# Fitting an antibody to the surface of NHP2-like protein 1

This site on NHP2-like protein 1 mixes charged and polar side chains with small hydrophobic patches, spread over helices and loops. An antibody that covers it has to strip water from those polar groups and offer them something in return, while still fitting the nonpolar surface between them.

Target sequence: MSEVEVNPKAYPLADAQLTKTLLDLVQQSCNYKQLRKGANEATKTLNRGIAEFIVMAADAEPLEIILHLPLLCEDKNVPYVFVRSKQALGRACGVSRPVIACSITIKEGSQLKPQIQSVQQAIERLLV

Starting antibody Fv: VH: QVQLQESGPGLVKPSETLSLTCTVSGFDIDWYDLHWVRQAPGKGLEWLGVIIVSGRTYYNTPFTSRLTISVDTSKNQFSLKLSSVTAADTAVYYCARDKSWSLDHWGQGTLVTVSS VL: EIVLTQSPDFQSVTPKEKVTITCRASQSVKNQLHWYQQKPDQSPKLLIKHISTLQSGIPSRFSGSGSGTDFTLTINSLEAEDAATYYCQQASKNTMTFGQGTKLEIK

The two are predicted to dock like this:
């Protein structure tokens, strides 16, 4: 028995514990209207300067369709991270379909700000 | 390979709490959504609930006040607790793994009888 | 809540016949409609996922079709081992529902 191999280009990859925290925050962000779903929507938030951080799925098929996002995040100085499962990300986004990327967006006065900042710091530690 | 196995008491008294454990092997439960489904004798399948990768739970509406699903990642197990049982809760209980919104692997099932 | 209604509830069939089972959803389930087979005293087994994709190891005589709210499971040439109860299942939200089941028996 072996675990499914994760594409090494899906860097950085959240461990199990960070994944639980990320997915819960994604779901809360959706409830607070601070979430944009999809690779195209994530790209738009980065270009518009409204992204707090980006979450991607390592099992996107093919992964190459979202690999512009890490580069754009680096250009815009936005934290980014991969989780293992597009199904898990889709559920967190409140849909019953896979989601391969999403963006948590800036909102003035958000009650989620402390949690977002904590996650941003955790992601930044992964990004050396 | 992928295996799920239910365990727990086969007999539960009315008004008490039904408690079952599903032990899995061949995969790490931290990465999959995990379900409980039951089947009363001679009846169809009834979905009870799920615990998803984030740790959140979603329950079938009739069970929201009585059902708790939890996971113990260190033991590769997840569990079901159903409180205040009656004879209507007599059923075979299955645990199952979710892959792509379908239940691709099921346990063998365990019969739980609610009787005085 | 999304209700899945199967038809028929029961069918007595002869080997080598073509068998059709339908599943109707009370609202659109998109492509999240799956089929299971349950033989007596056994756990359910996933047959078909996402309307029409056969699960690994399932014979090609099984097929699925449909869209939106109306779905069909077809067994093109029934074999005796196909005597079982068949369930459709939807997962269009964070929850699941099963149809009431269709029992096939051999004449």
């Amino acid at each position: 028995m072996s675990e499914v191999e994760v594409n090494p280009k899906a860097y950085p990859l959240a461990d199990a514990q960070l994944t639980k925290t990320l997915l819960d925050l994604v779901q809360q962000s959706c409830n607070y209207k601070q979430l944009r779903k999809g690779a195209n929507e994530a790209t738009k938030t980065l270009n518009r300067g409204i992204a707090e951080f980006i979450v991607m799925a390592a099992d996107a098929e093919p992964l190459e369709i979202i690999l512009h996002l890490p580069l754009l995040c680096e250009d815009k100085n936005v934290p980014y991270v991969f989780v293992r499962s597009k199904q898990a990300l889709g559920r967190a986004c409140g849909v019953s379909r896979p989601v391969i990327a999403c963006s948590i967006t800036i909102k003035e006065g958000s009650q989620l700000k402390p949690q977002i900042q904590s996650v941003q710091q955790a992601i930044e530690r992964l990004l050396v | 390979q992928v295996q799920l196995q239910e365990s727990g008491p086969g007999l539960v008294k009315p008004s008490e709490t039904l408690s079952l454990t599903c032990t899995v092997s061949g995969f790490d439960i931290d990465w999959y959504d995990l379900h409980w489904v039951r089947q009363a004798p001679g009846k169809g399948l009834e979905w009870l609930g799920v615990i998803i990768v984030s740790g959140r739970t979603y329950y079938n509406t009739p069970f929201t006040s009585r059902l708790t699903i939890s996971v113990d990642t260190s033991k590769n197990q997840f569990s079901l607790k159903l409180s205040s049982v009656t004879a209507a809760d007599t059923a075979v209980y299955y645990c199952a793994r979710d892959k792509s919104w379908s239940l691709d692997h099921w346990g063998q099932g365990t019969l739980v009888t609610v009787s005085s | 809540e999304i209700v899945l209604t199967q038809s028929p509830d029961f069918q007595s069939v002869t080997p080598k016949e073509k068998v059709t089972i339908t599943c109707r959803a009370s609202q659109s389930v998109k492509n999240q409609l799956h089929w299971y087979q349950q033989k007596p005293d056994q756990s359910p087994k996933l047959l078909i996922k996402h309307i029409s994709t056969l699960q690994s190891g399932i014979p090609s005589r099984f097929s699925g079709s449909g869209s939106g709210t109306d779905f069909t499971l077809t067994i093109n040439s029934l074999e005796a081992e196909d005597a079982a109860t068949y369930y459709c299942q939807q997962a269009s939200k964070n929850t699941m529902t099963f149809g009431q089941g269709t029992k096939l028996e051999i004449k």

Binder residues are marked HC for heavy chain or LC for light chain, and residues without a chain label belong to the target. Numbering runs sequentially along each chain, without an antibody numbering scheme. Every structure and change in binding here is computed, not measured at the bench. Each variant is built on and compared with the working design, meaning the best one so far.

## 1. HC D98->N

With HC D98->N, predicted affinity falls far below that of the starting design. The aspartate, in CDR-H3, hydrogen-bonds to Q87 and forms a salt bridge with R91. Asparagine has nearly the same shape and can still hydrogen-bond, yet the antibody can no longer be placed reliably on the target. The missing charge is the likely cause, and the aspartate stays.

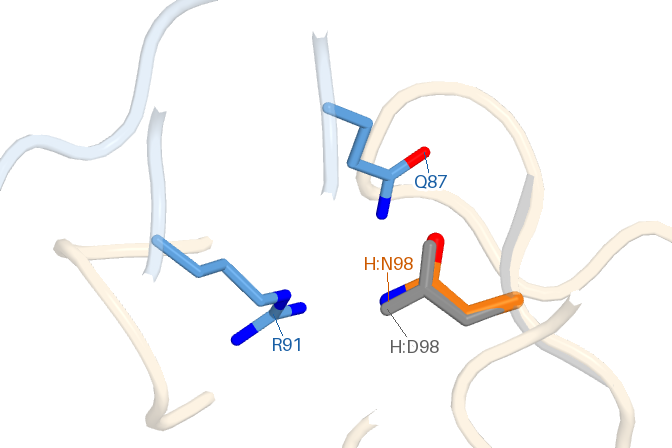
HC D98->N laid onto the earlier pose beside Q87 and R91, with the old side chain gray, the new one orange and target residues blue. Only one of the repeated predictions is pictured each time, with dashes for its possible hydrogen bonds; some don't hold up in repeat predictions, and the text doesn't count them.

## 2. HC R56->L

The HC R56->L variant shows much poorer predicted binding. This CDR-H2 arginine lies against Q27, and with leucine no convincing complex emerges. A shorter, purely nonpolar side chain probably suits this polar stretch of helix badly. The swap is dropped.

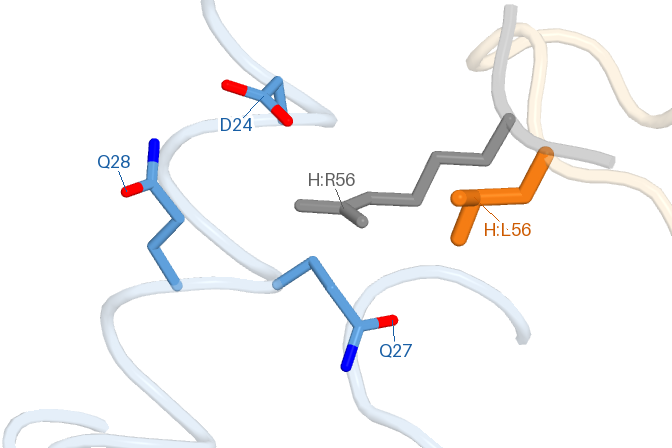
HC R56->L with target residues D24, Q27 and Q28.

## 3. LC K93->L

If LC K93->L is tested, it is expected to come out ahead of the working design. The CDR-L3 lysine only grazes R91 and S96. Leucine settles against R91, G94 and V95 and adds a backbone hydrogen bond to R91, although HC D33 loses its packing against that arginine.

A compact hydrophobe plausibly fits this glycine and valine patch better, and it removes a positive charge from beside R91. The leucine is carried forward.

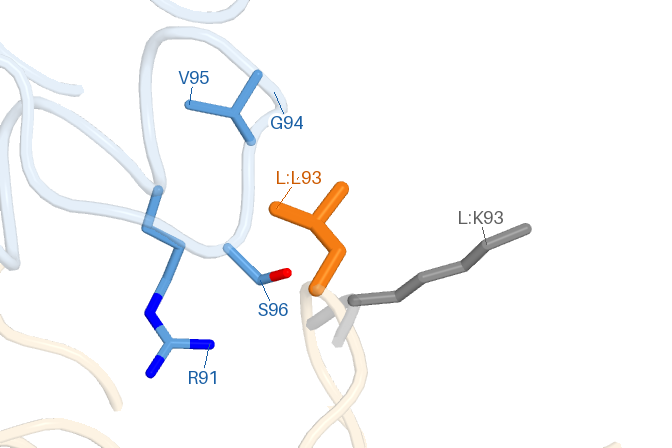
LC K93->L with target residues R91, G94, V95 and S96.

## 4. HC G26->T and LC S92->R

Swapping in HC G26->T and LC S92->R is predicted to leave a far weaker binder. Beforehand, the CDR-H1 glycine just brushes E3, as the CDR-L3 serine does S96. Afterwards, the binding mode is uncertain.

Such light contacts do not explain the loss. Threonine might strain a backbone shape that needs glycine, or arginine might bring unwelcome bulk and charge, but the effects cannot be separated. Neither swap is kept.

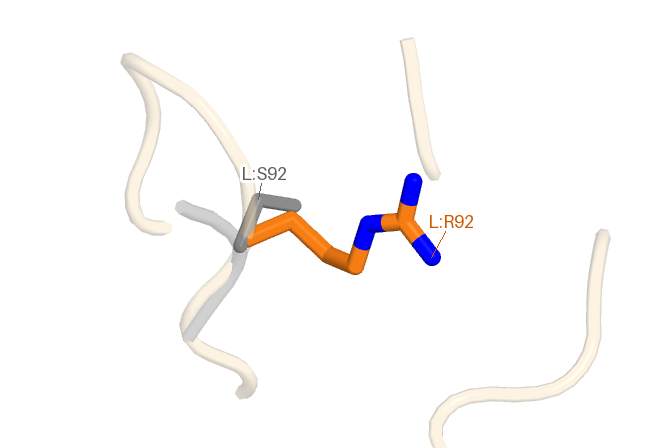
LC S92->R laid onto the earlier pose, with no target residue near enough to draw.

## 5. HC V53->Q

Predicted affinity holds about level with HC V53->Q. The CDR-H2 valine rests on L23 and A88. Glutamine gives up that packing and shows a backbone hydrogen bond to K20, which valine also makes in the starting design. The position seems to have some latitude, but with no clear gain the working design keeps valine.

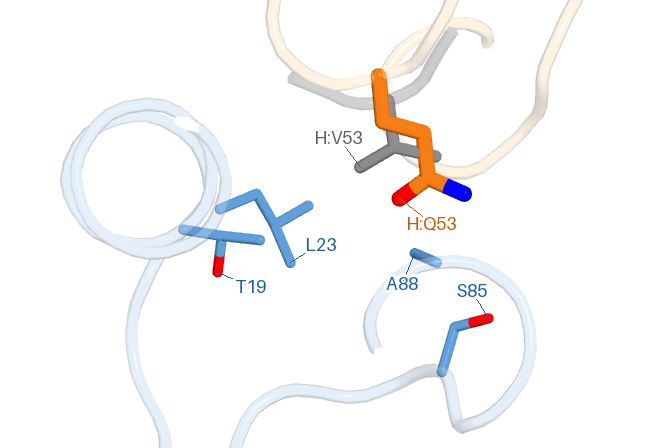
HC V53->Q with target residues T19, L23, S85 and A88.

## 6. HC I52->L and LC K30->E

The variant carrying HC I52->L and LC K30->E shows better computed binding. In CDR-H2, leucine leans on R91 just as isoleucine does. In CDR-L1, neither lysine nor glutamate holds a lasting contact with the target. Elsewhere, HC D33 regains its packing against R91 and HC V53 loses touch with A88.

Leucine's different branching may improve the fit around R91, or the charge reversal may favor the target's basic residues at a distance. The contacts do not settle which, and both swaps join the working design.

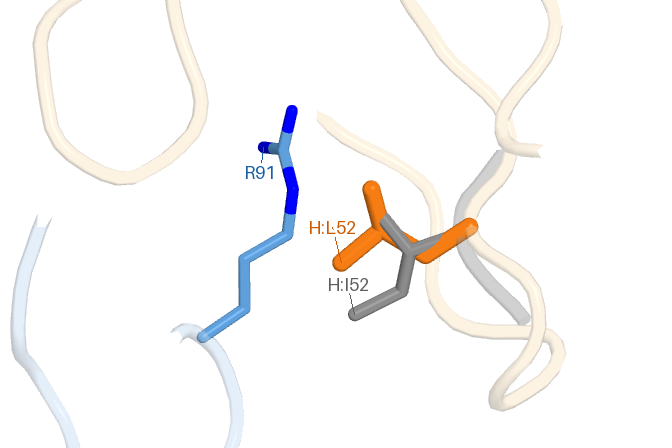
HC I52->L with target residue R91.

## 7. HC R56->G and HC D98->I

Tested together, HC R56->G and HC D98->I are expected to finish far behind the working design. By now HC R56 forms a salt bridge with D24 and both hydrogen-bonds to and lies against Q27, while HC D98 still holds Q87 and R91. Glycine and isoleucine cannot supply those polar side-chain interactions, and the modelled complex becomes unreliable. Each position has already proved sensitive alone, so both may contribute. The pair is discarded.

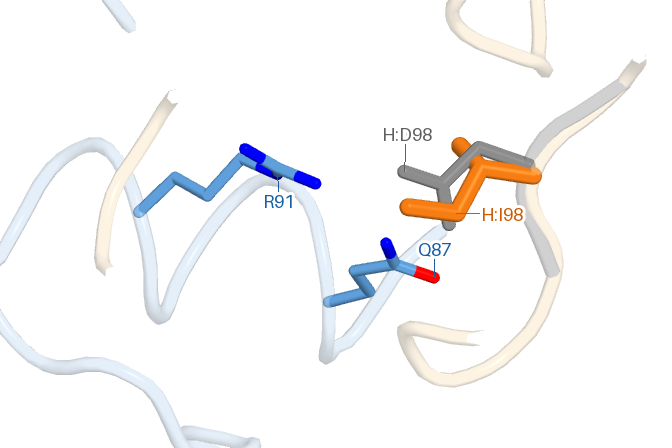
HC D98->I laid onto the earlier pose, with target residues Q87 and R91.

## 8. HC R56->H and HC W101->S

Introducing HC R56->H and HC W101->S is predicted to weaken binding severely. The CDR-H3 tryptophan spreads across Q87, R91, S96, R97 and P98, a surface serine is too small to cover. Histidine, shorter than arginine and mostly neutral, is probably a poor partner for D24. No trustworthy placement remains, and this variant cannot apportion the damage. Both original residues stay.

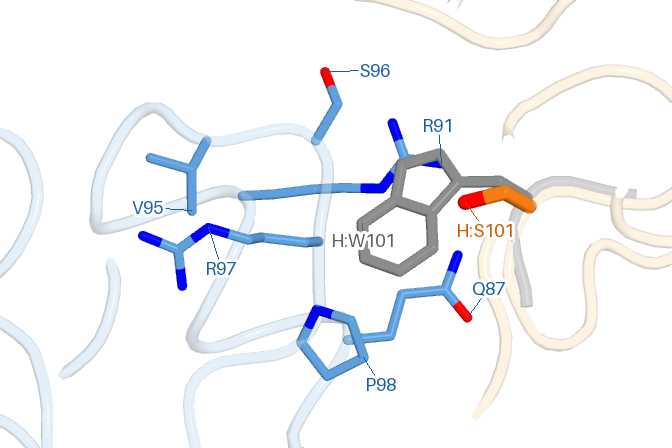
HC W101->S laid onto the earlier pose, with target residues Q87, R91 and V95 through P98.

## 9. HC S100->D

Predicted affinity improves over the working design with HC S100->D. Serine and aspartate make the same backbone hydrogen bond from CDR-H3 to Q87, and HC D33 again loses its packing against R91, so direct contacts do not account for the gain. Extra negative charge may complement a face bearing R84, R91 and R97. The aspartate is adopted.

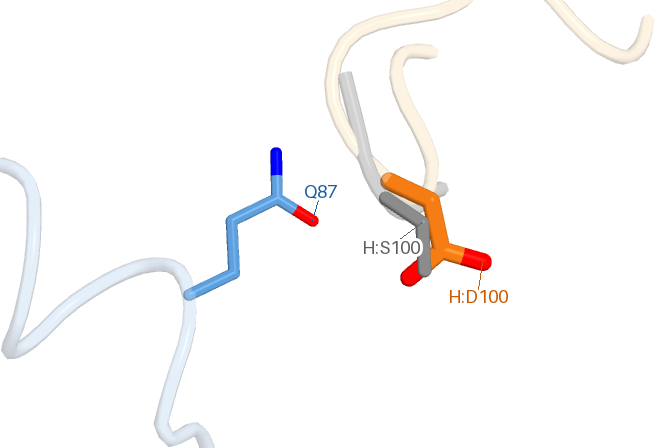
HC S100->D with target residue Q87.

## 10. HC L52->E

The HC L52->E variant shows far poorer modelled binding. Leucine lies against R91, and although glutamate could in principle pair with that arginine, no dependable complex results. R91 already has HC D33 and HC D98 as partners, so another carboxylate may crowd like charges while removing the nonpolar support that leucine or isoleucine gives. Leucine is retained.

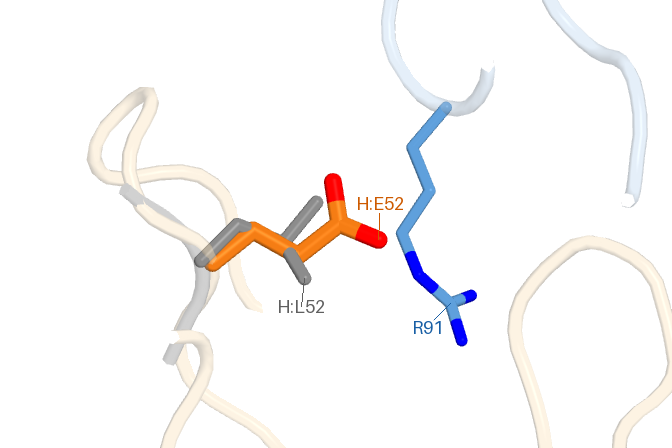
HC L52->E with target residue R91.

## 11. HC D28->T

If HC D28->T is tested, the prediction puts it about level with the working design. This CDR-H1 aspartate sits near the like-charged E3 in the starting complex, but by now it has no persistent target contact, and threonine makes none either. There appears to be little to gain or lose, and the aspartate stays.

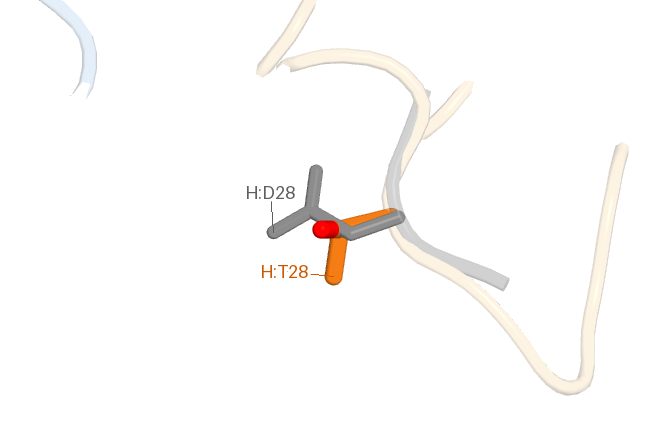
HC D28->T, with no target residue near enough to draw.

## 12. HC W31->D and HC D100->L

Swapping in HC W31->D and HC D100->L is expected to give a weaker binder. The CDR-H1 tryptophan covers A16, T19 and R84. Aspartate still touches R84 and gains a salt bridge to it, but abandons A16 and T19. Leucine at HC 100 preserves the backbone bond to Q87, and HC D33 recovers its packing against R91.

The new salt bridge may not repay the lost aromatic surface, or removing the charge at HC 100 may undo the earlier gain. Either could explain the result, and neither swap goes forward.

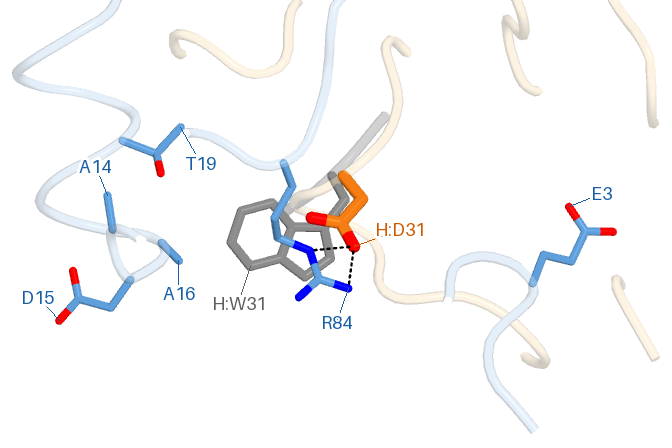
HC W31->D with target residues E3, A14, D15, A16, T19 and R84.

## 13. HC W101->S

Predicted affinity drops steeply with HC W101->S alone. Without the indole that spans Q87, R91 and the loop from S96 to P98, the antibody finds no well-defined seat. Since HC R56 is intact this time, losing the tryptophan is enough by itself, probably because its broad packing anchors CDR-H3. It stays in place.

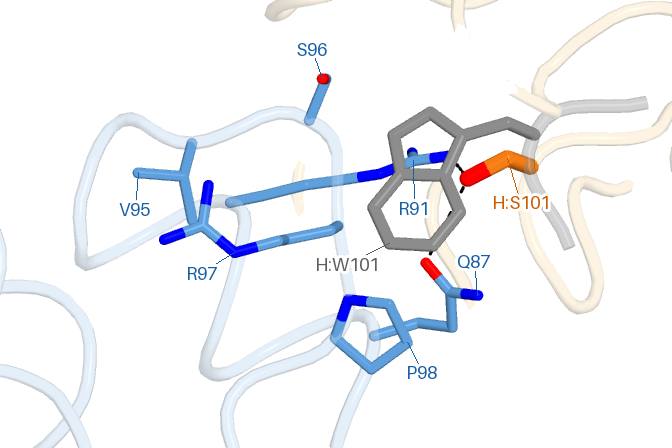
HC W101->S with target residues Q87, R91 and V95 through P98.

## 14. HC D33->L

The HC D33->L variant shows much weaker computed binding. This CDR-H1 aspartate forms a salt bridge with R91, and with leucine the arrangement of the complex is in doubt. The aspartate's packing against R91 comes and goes among the improved designs, which suggests that its charge is what matters. The swap is rejected.

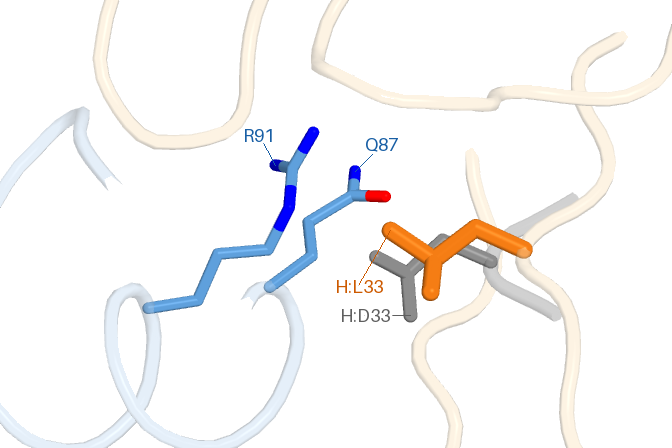
HC D33->L with target residues Q87 and R91.

## The final design and what the target wants

The best design is variant 9, which carries HC I52->L, HC S100->D, LC K30->E and LC K93->L. It is predicted to bind far better than the starting antibody, and its interface is modelled with confidence.

Final sequence: VH: QVQLQESGPGLVKPSETLSLTCTVSGFDIDWYDLHWVRQAPGKGLEWLGVILVSGRTYYNTPFTSRLTISVDTSKNQFSLKLSSVTAADTAVYYCARDKDWSLDHWGQGTLVTVSS VL: EIVLTQSPDFQSVTPKEKVTITCRASQSVENQLHWYQQKPDQSPKLLIKHISTLQSGIPSRFSGSGSGTDFTLTINSLEAEDAATYYCQQASLNTMTFGQGTKLEIK

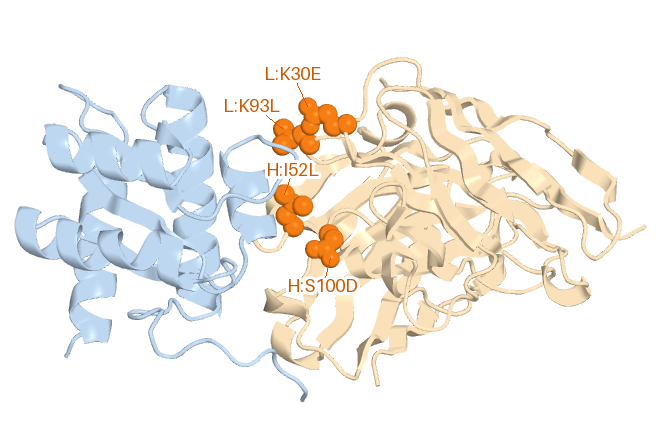
The whole final complex, with the target pale blue, the binder pale orange and side chains that differ from the start as orange spheres.

The predictions favor a binder built around the target's R91. They call for carboxylates at HC 33 and HC 98 to pair with its charge, an aliphatic side chain at HC 52 to lie against it, and tryptophan at HC 101 to bridge to the neighboring loop. Leucine is preferred over lysine at LC 93, where it covers G94 and V95.

On the other helix, they favor arginine at HC 56, facing D24 and Q27. HC W31 over A16 and T19 looks worth keeping, though it is never changed alone. HC 53 tolerates glutamine and HC 28 tolerates threonine.

Added negative charge is favored at HC 100, and possibly at LC 30, but strongly disfavored at HC 52. The other swaps to avoid are those that neutralize the partners of R91, replace HC R56 or shrink HC W101.